# A nanobody for a phage head-tail adaptor

The target is a putative SPP1-family phage head-tail adaptor from Rhizobiaceae.

Target sequence: MRTDTIDPGRMTARMELERPVDTPDGQGGISRAFVSAGALWTLIEPRVALITERAGEKIEHLEHDVWIRHRTDVSVGMRFRKGARLLAILSAFDPDESRRYLVCRCRETLR

Starting nanobody, numbered sequentially along the chain: QVQLVESGGGLVQAGGTLKLSCAASGSISSINYLAWYRQAPGKQRELVASIVLNVYTDYADSVKGRFTISKDNAENTLYLRMNSLKPEDTAVYYCKAVKILRRGSESYWGQGTQVTVSS

Structure prediction before any mutation:
Amino acid sequence: MRTDTIDPGRMTARMELERPVDTPDGQGGISRAFVSAGALWTLIEPRVALITERAGEKIEHLEHDVWIRHRTDVSVGMRFRKGARLLAILSAFDPDESRRYLVCRCRETLR
Amino acid sequence: QVQLVESGGGLVQAGGTLKLSCAASGSISSINYLAWYRQAPGKQRELVASIVLNVYTDYADSVKGRFTISKDNAENTLYLRMNSLKPEDTAVYYCKAVKILRRGSESYWGQGTQVTVSS
Repeated sequence: MRTDTIDPGRMTARMELERPVDTPDGQGGISRAFVSAGALWTLIEPRVALITERAGEKIEHLEHDVWIRHRTDVSVGMRFRKGARLLAILSAFDPDESRRYLVCRCRETLR
Repeated sequence: QVQLVESGGGLVQAGGTLKLSCAASGSISSINYLAWYRQAPGKQRELVASIVLNVYTDYADSVKGRFTISKDNAENTLYLRMNSLKPEDTAVYYCKAVKILRRGSESYWGQGTQVTVSS
């Protein structure tokens, strides 16, 4: 039986789950900050790279499927952080409805 | 579209060992979540073991320490090694694959392989 090789595009990482906190900015808008909802192990699978242009600058976005153990406190607007790396959560679902895993579809903006 | 074919079932005495195989078709890179389920007569199908990308594994409490799930990406094959088998492990064992799509997911099931454990 062959031993599987680790795919370089699939990674495990200890990341911080963060929840947005919005406050009024005093000018009719909001100021957004993030507070920790704890650290966890993530399994990150890259899916697609997108390139957009703004004012002549190319901006690269990566979409990832991020697998974590099942939990009920994950929602759109939250993000995963590891240092400067930020993965914004766009959706989350239980892939087989077994309440063992959660797949978070995330977007990461690169320079 | 993923096709799954189980094999390796059979009759074994209590305390024995079996290794189930589930051959998958299609691209292995598009199959991220694999699981074994079982269904005993008169009972609902239950999760036995699951594996995500060879990293996250999970087991039903009743099989922890006795069963091991693994996969071979080059062969597109999922395995379940079952040690210290008990009569209560008697069931039809099913392989399940979940393919993550751009929008949502698709699940695929095999037809099952019978495991019978006699005392």

Every structure and binding outcome here is a computed prediction, not a measurement.

## The CDR2 and CDR3 loops

How does the CDR2 mutant Y56T fare against the starting design, our first template? About equally, by prediction. The tyrosine packs against target L43, W67 and Y101 and hydrogen bonds to the backbone of target W41 and L43. Threonine only grazes target L43 and Y101, the pose shifts, and binder S50 loses its hydrogen bond to target Y101. Well connected as it looks, the ring seems dispensable here. The template stays.

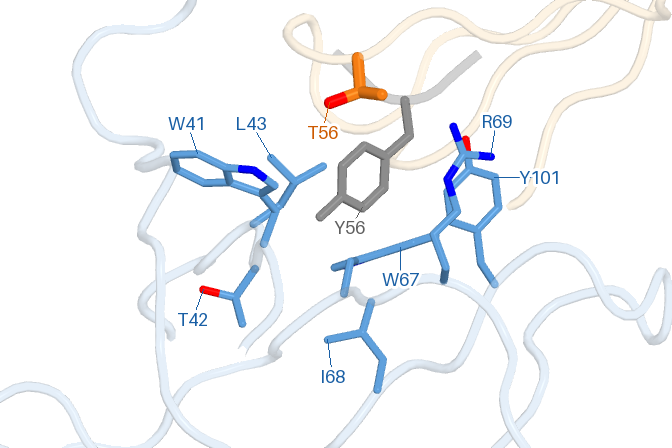
Y56T near target L43, W67 and Y101, with the old side chain gray, the new one orange and target residues blue. Throughout, dashed lines are the polar contacts of just the one model drawn; some don't hold up in repeat predictions, and the text doesn't count them.

Do L101Q and R103K, together in CDR3, loosen the binder's hold? No, the predicted hold is about the same, and neither is kept. Binder residue 101 bonds to target R105 through its backbone, which glutamine does equally well, and residue 103 only brushes that arginine either way. Elsewhere, some polar contacts form and another breaks.

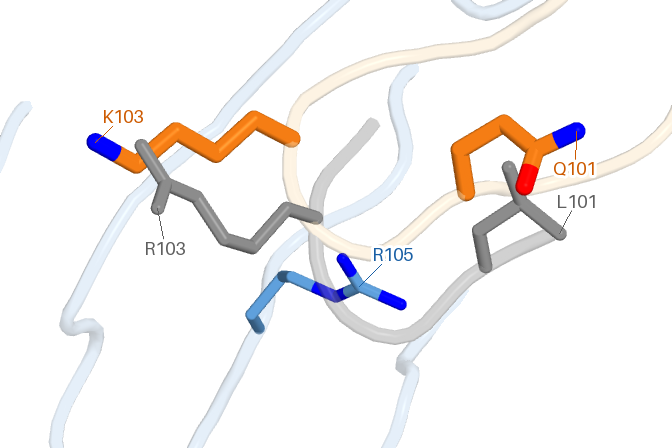
L101Q and R103K beside target R105.

What about T57S in CDR2 with K96S in CDR3: keep, cut or indifferent? Indifferent; computed binding is flat, so the template stands. Binder residue 57 gives up a backbone hydrogen bond to target R69. Binder K96 hardly reaches target D96 at this stage, so a serine with no lasting contact may have little to lose.

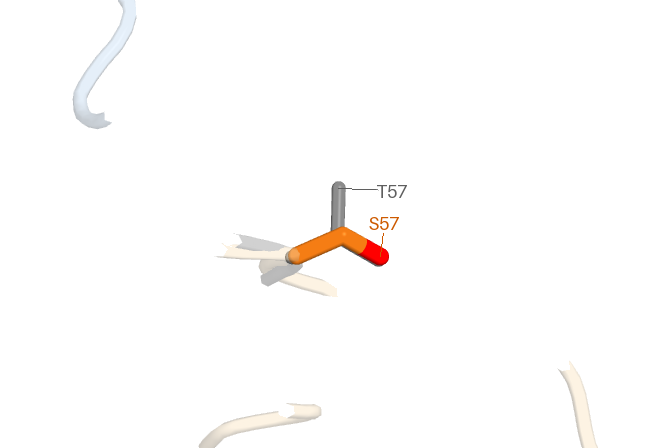
T57S, with the old binder laid onto the new pose and no target residue close enough to draw.

What is the likely effect of T57D? Likely no real change in binding, and we leave it behind. The backbone bond to target R69 goes again, and the aspartate merely skims target R69 and Y101. A negative charge near an arginine does not guarantee a salt bridge.

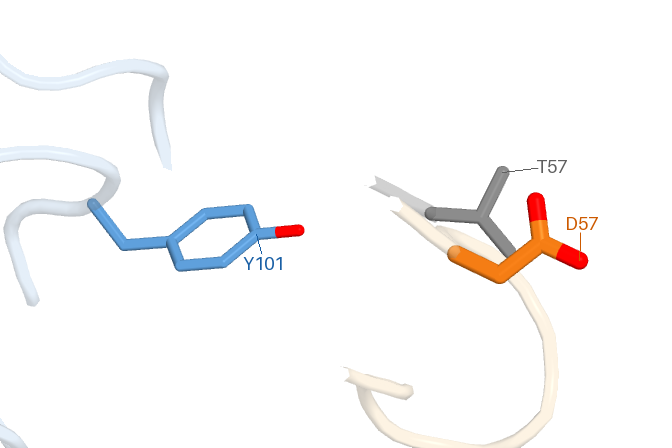
T57D beside target Y101.

Would L101Y make a stronger or weaker binder? Stronger, the prediction says, and this mutant becomes the template. The tyrosine keeps leucine's backbone bond to target R105 and adds no contact of its own. However, binder K96 now forms a salt bridge with target D96, and binder V98 packs against that aspartate, while binder Y33 and Y59 lose hydrogen bonds. The benefit may come indirectly, from how CDR3 sits, though the salt bridge also appears in the L101Q/R103K mutant without a gain.

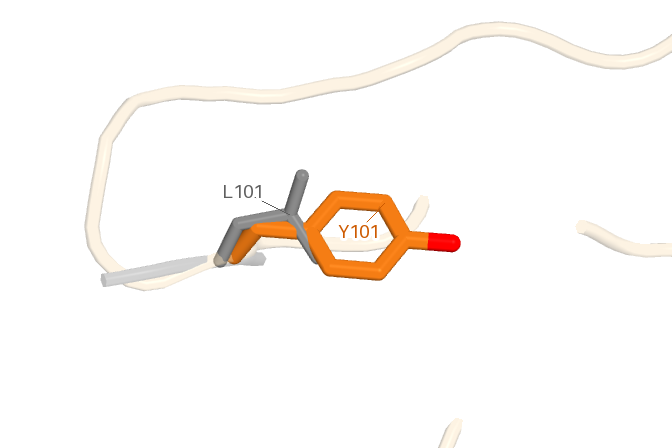
L101Y, with no target residue close enough to draw.

How does the CDR2 pair T57I and D58E compare with this new template? It is predicted to fare better, and both substitutions are carried forward. Isoleucine makes no steady contact. Glutamate retains the salt bridge to target R69 and adds a hydrogen bond to target Y101, while the backbone of binder L53 bonds to target R10. Glutamate's longer reach is a plausible reason, but this mutant cannot divide the credit.

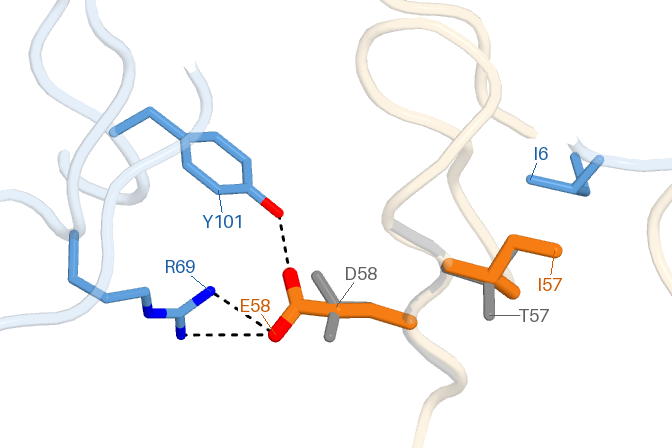
T57I and D58E near target I6, R69 and Y101, with the old binder laid onto the new pose.

## CDR2 at the target's strands

Does V52E weaken the hold? Yes, the predicted hold falls sharply, and we keep valine. It nestles against target L43, W67 and Y101, whereas the mutant has no reliable placement on the target. Burying a carboxylate among these hydrophobic and aromatic side chains would probably cost it water without offering a countercharge.

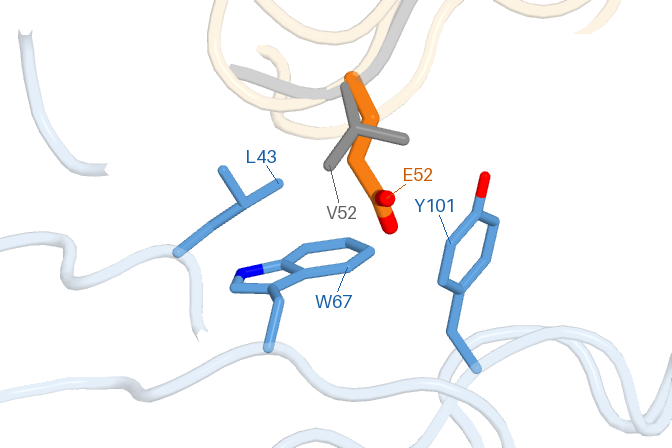
V52E laid onto the earlier design's pose, near target L43, W67 and Y101.

Should we keep V52P, cut it, or be indifferent? Cut it; modelled binding is far worse, with no trustworthy pose. Proline is nonpolar, so avoiding charge is not enough. It restricts the backbone and lacks an amide hydrogen, and may distort the strand that presents valine to this patch.

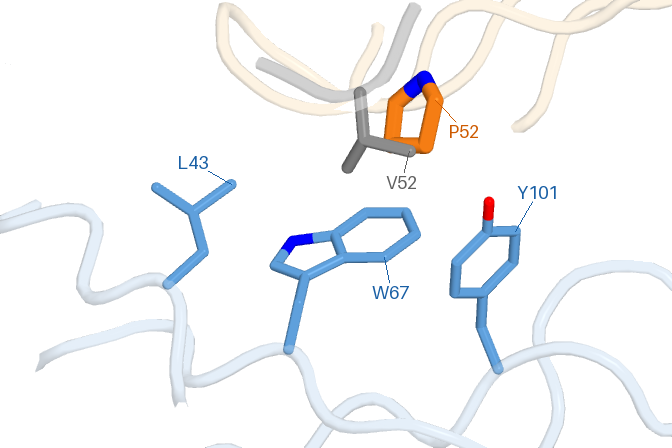
V52P near target L43, W67 and Y101.

What should we expect from L53Q, next door? Likely a large loss in binding, so leucine stays. It packs on target L43, E45 and W67, and with glutamine the docking becomes uncertain. The two are similar in size, which suggests that the polar amide is the trouble on this largely hydrophobic surface.

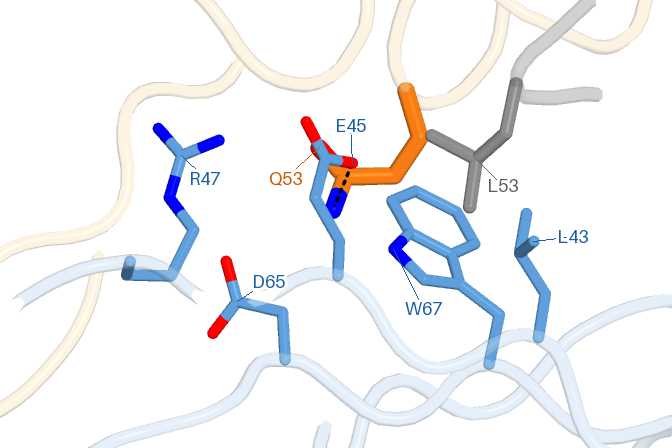
L53Q near target L43, E45 and W67.

## Packing across CDR3 and CDR2

Is the CDR3 mutant V98Y stronger or weaker? Much weaker, by prediction, and it is dropped. Valine lies against P95 and D96 in a target loop, while the tyrosine mutant yields no convincing complex. There may be too little room for a ring.

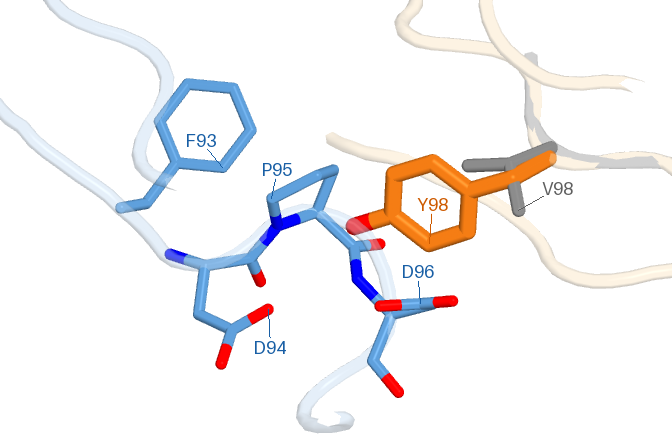
V98Y laid onto the earlier design's pose, near target F93, P95 and D96.

How does V98W fare against the template? Far worse in the computation, so valine remains. Its fit against target P95 and D96 again gives way to an uncertain pose. The two aromatic mutants point to a size limit, although neither shows us an actual clash.

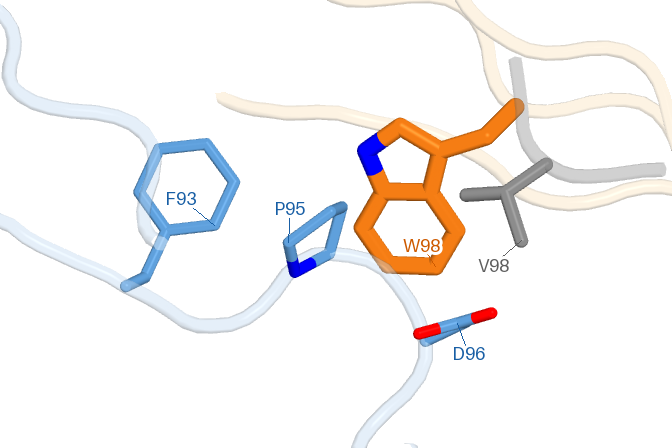
V98W near target F93, P95 and D96.

Back in CDR2, do L53V and Y56F together reduce the hold? No, the expected hold is essentially unchanged, as is our template. Valine still packs on target L43, E45 and W67, though the backbone bond to target R10 goes. Phenylalanine keeps target L43 but loses target Y101. Set beside L53Q, this suggests that nonpolar character matters more than exact length at binder position 53.

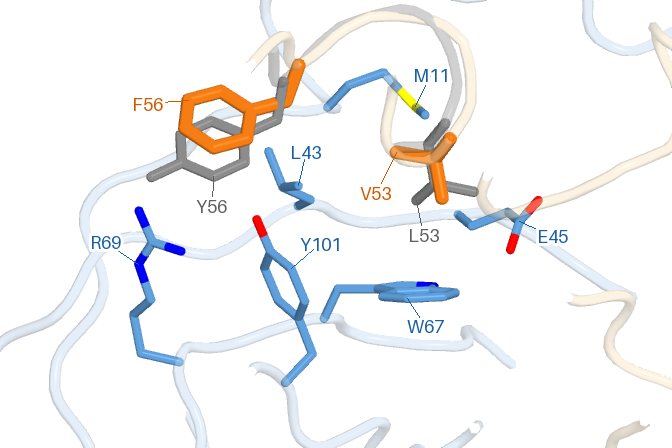
L53V and Y56F near target L43, E45, W67 and Y101.

What is your call on S105V in CDR3? Cut; predicted binding worsens greatly. Serine rests on target P95 and hydrogen bonds to its backbone. Valine has no hydroxyl and packs on target F93 instead. The pose shifts, and binder K96 loses its salt bridge to target D96, which binder Y33 and Y37 now hydrogen bond. The small polar serine probably helps hold CDR3 in register.

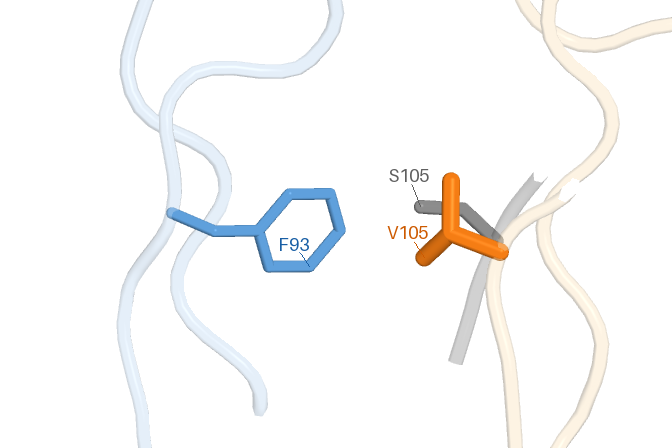
S105V near target F93, with the old binder laid onto the new pose.

What is the likely effect of its neighbor, G104I? Likely a severe loss in binding, and glycine stays. It only lightly touches target F93 and R105, yet the mutant has no dependable pose. Such slight contacts do not explain the loss; the loop may need glycine's backbone freedom or its lack of bulk.

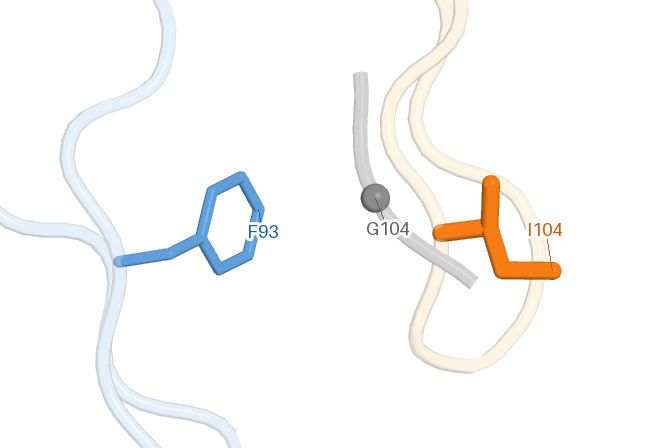
G104I near target F93.

With I100L and S105V together in CDR3, is the binder stronger or weaker? It is computed to be much weaker, and both are discarded. Leucine packs on target W67 and F93 just as isoleucine does. Valine again trades target P95 for F93, and binder K96 again loses its salt bridge. Since S105V alone causes a large drop, we need not blame leucine, though it provides no rescue.

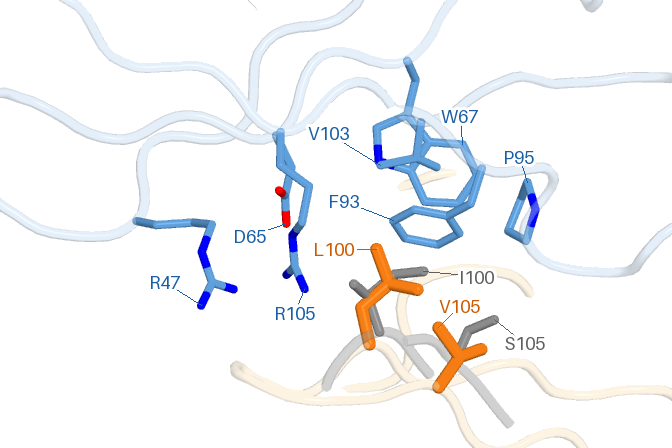
I100L and S105V near target W67, F93 and P95.

## CDR1 and the polar contacts

How do Y33D in CDR1 and R103K in CDR3 fare together? Far worse, according to the prediction, and neither is kept. Binder Y33 packs against target W67 and Y101, binder R103 hardly meets target R105, and the mutant cannot be placed with confidence. Swapping a ring for a short acid is the likelier cause, since R103K was tolerated alongside L101Q, but neither substitution is tested alone.

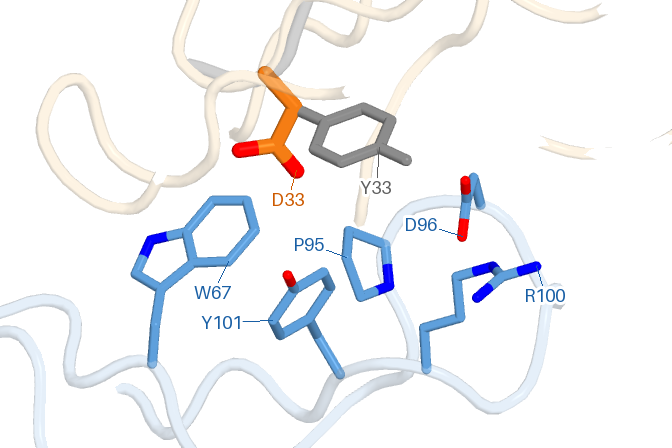
Y33D laid onto the earlier design's pose, near target W67, D96 and Y101.

Do the CDR3 substitutions Y101R and S105L reduce the hold? Yes, the modelled hold drops steeply, and the template stands. Binder Y101 bonds to target R105 through its backbone and binder S105 to the backbone of target P95; the mutant has no credible pose. Leucine removes the hydroxyl, as valine did, and arginine may bring like charges together. We cannot separate the two effects.

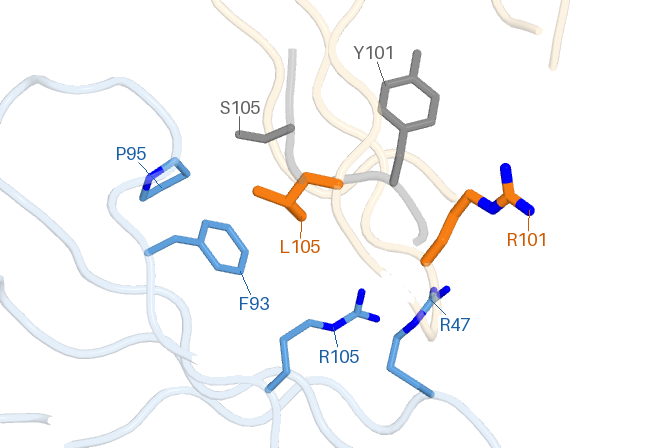
Y101R and S105L near target R47, F93, P95 and R105.

Is N32Q in CDR1 one to keep, cut or shrug at? Keep; predicted binding improves, and this becomes the template. Asparagine hydrogen bonds to target E45 and packs on target W67. Glutamine preserves both and also packs against E45, so its extra methylene seems to give a closer fit. Binder L53 loses its backbone bond to target R10, which appears to be expendable.

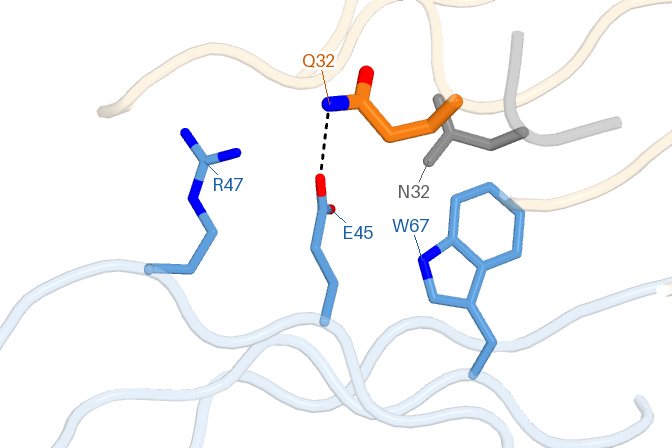
N32Q near target E45, R47 and W67.

What is the likely effect of E58D, which restores the original CDR2 residue? Likely a loss in binding, so glutamate stays. Both acids form a salt bridge with target R69 and a hydrogen bond to target Y101, and binder V55 even gains packing on target L43. The contacts therefore do not explain the loss. Glutamate may reach its partners with less strain, and this reversal suggests that D58E contributed to the earlier gain.

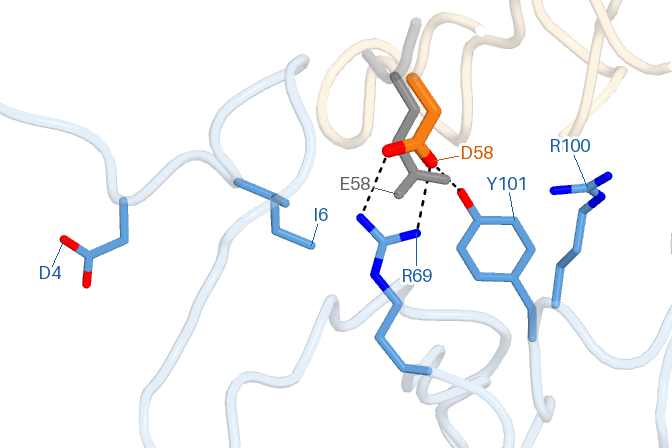
E58D near target R69, R100 and Y101.

## The whole interface

The best design carries N32Q, T57I, D58E and L101Y. It is predicted to bind far better than the starting nanobody, with a confidently modelled interface.

Final sequence: QVQLVESGGGLVQAGGTLKLSCAASGSISSIQYLAWYRQAPGKQRELVASIVLNVYIEYADSVKGRFTISKDNAENTLYLRMNSLKPEDTAVYYCKAVKIYRRGSESYWGQGTQVTVSS

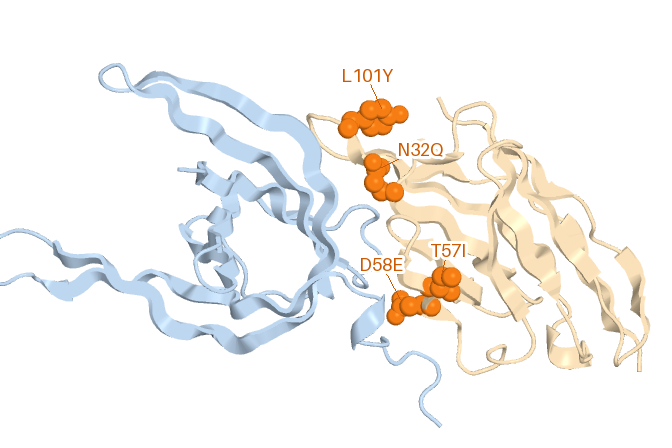
The final complex, with the target pale blue, the binder pale orange and the side chains that differ from the start as orange spheres.

What, then, does this target want? The predictions favor hydrophobic cover for target L43, W67, F93 and Y101, supplied by binder Y33, V52, L53 and I100. Binder position 52 prefers valine to an acid or proline, and position 53 a nonpolar side chain. Binder positions 56 and 57 are more forgiving.

Around that core, they favor glutamine at binder position 32 for target E45, and glutamate at 58 for target R69 and Y101. At the target's P95 and D96 loop, the favored arrangement has a compact valine at binder position 98, serine at 105 and a salt bridge from binder K96. Glycine is preferred at binder position 104, and tyrosine at 101, whose backbone joins that of binder R102 in bonding to target R105.

The predictions argue against charged or polar substitutions at binder positions 52 and 53, aromatic bulk at 98, and hydrophobic replacements at 104 and 105. Less certainly, they also argue against an acid in place of the binder's ring at 33.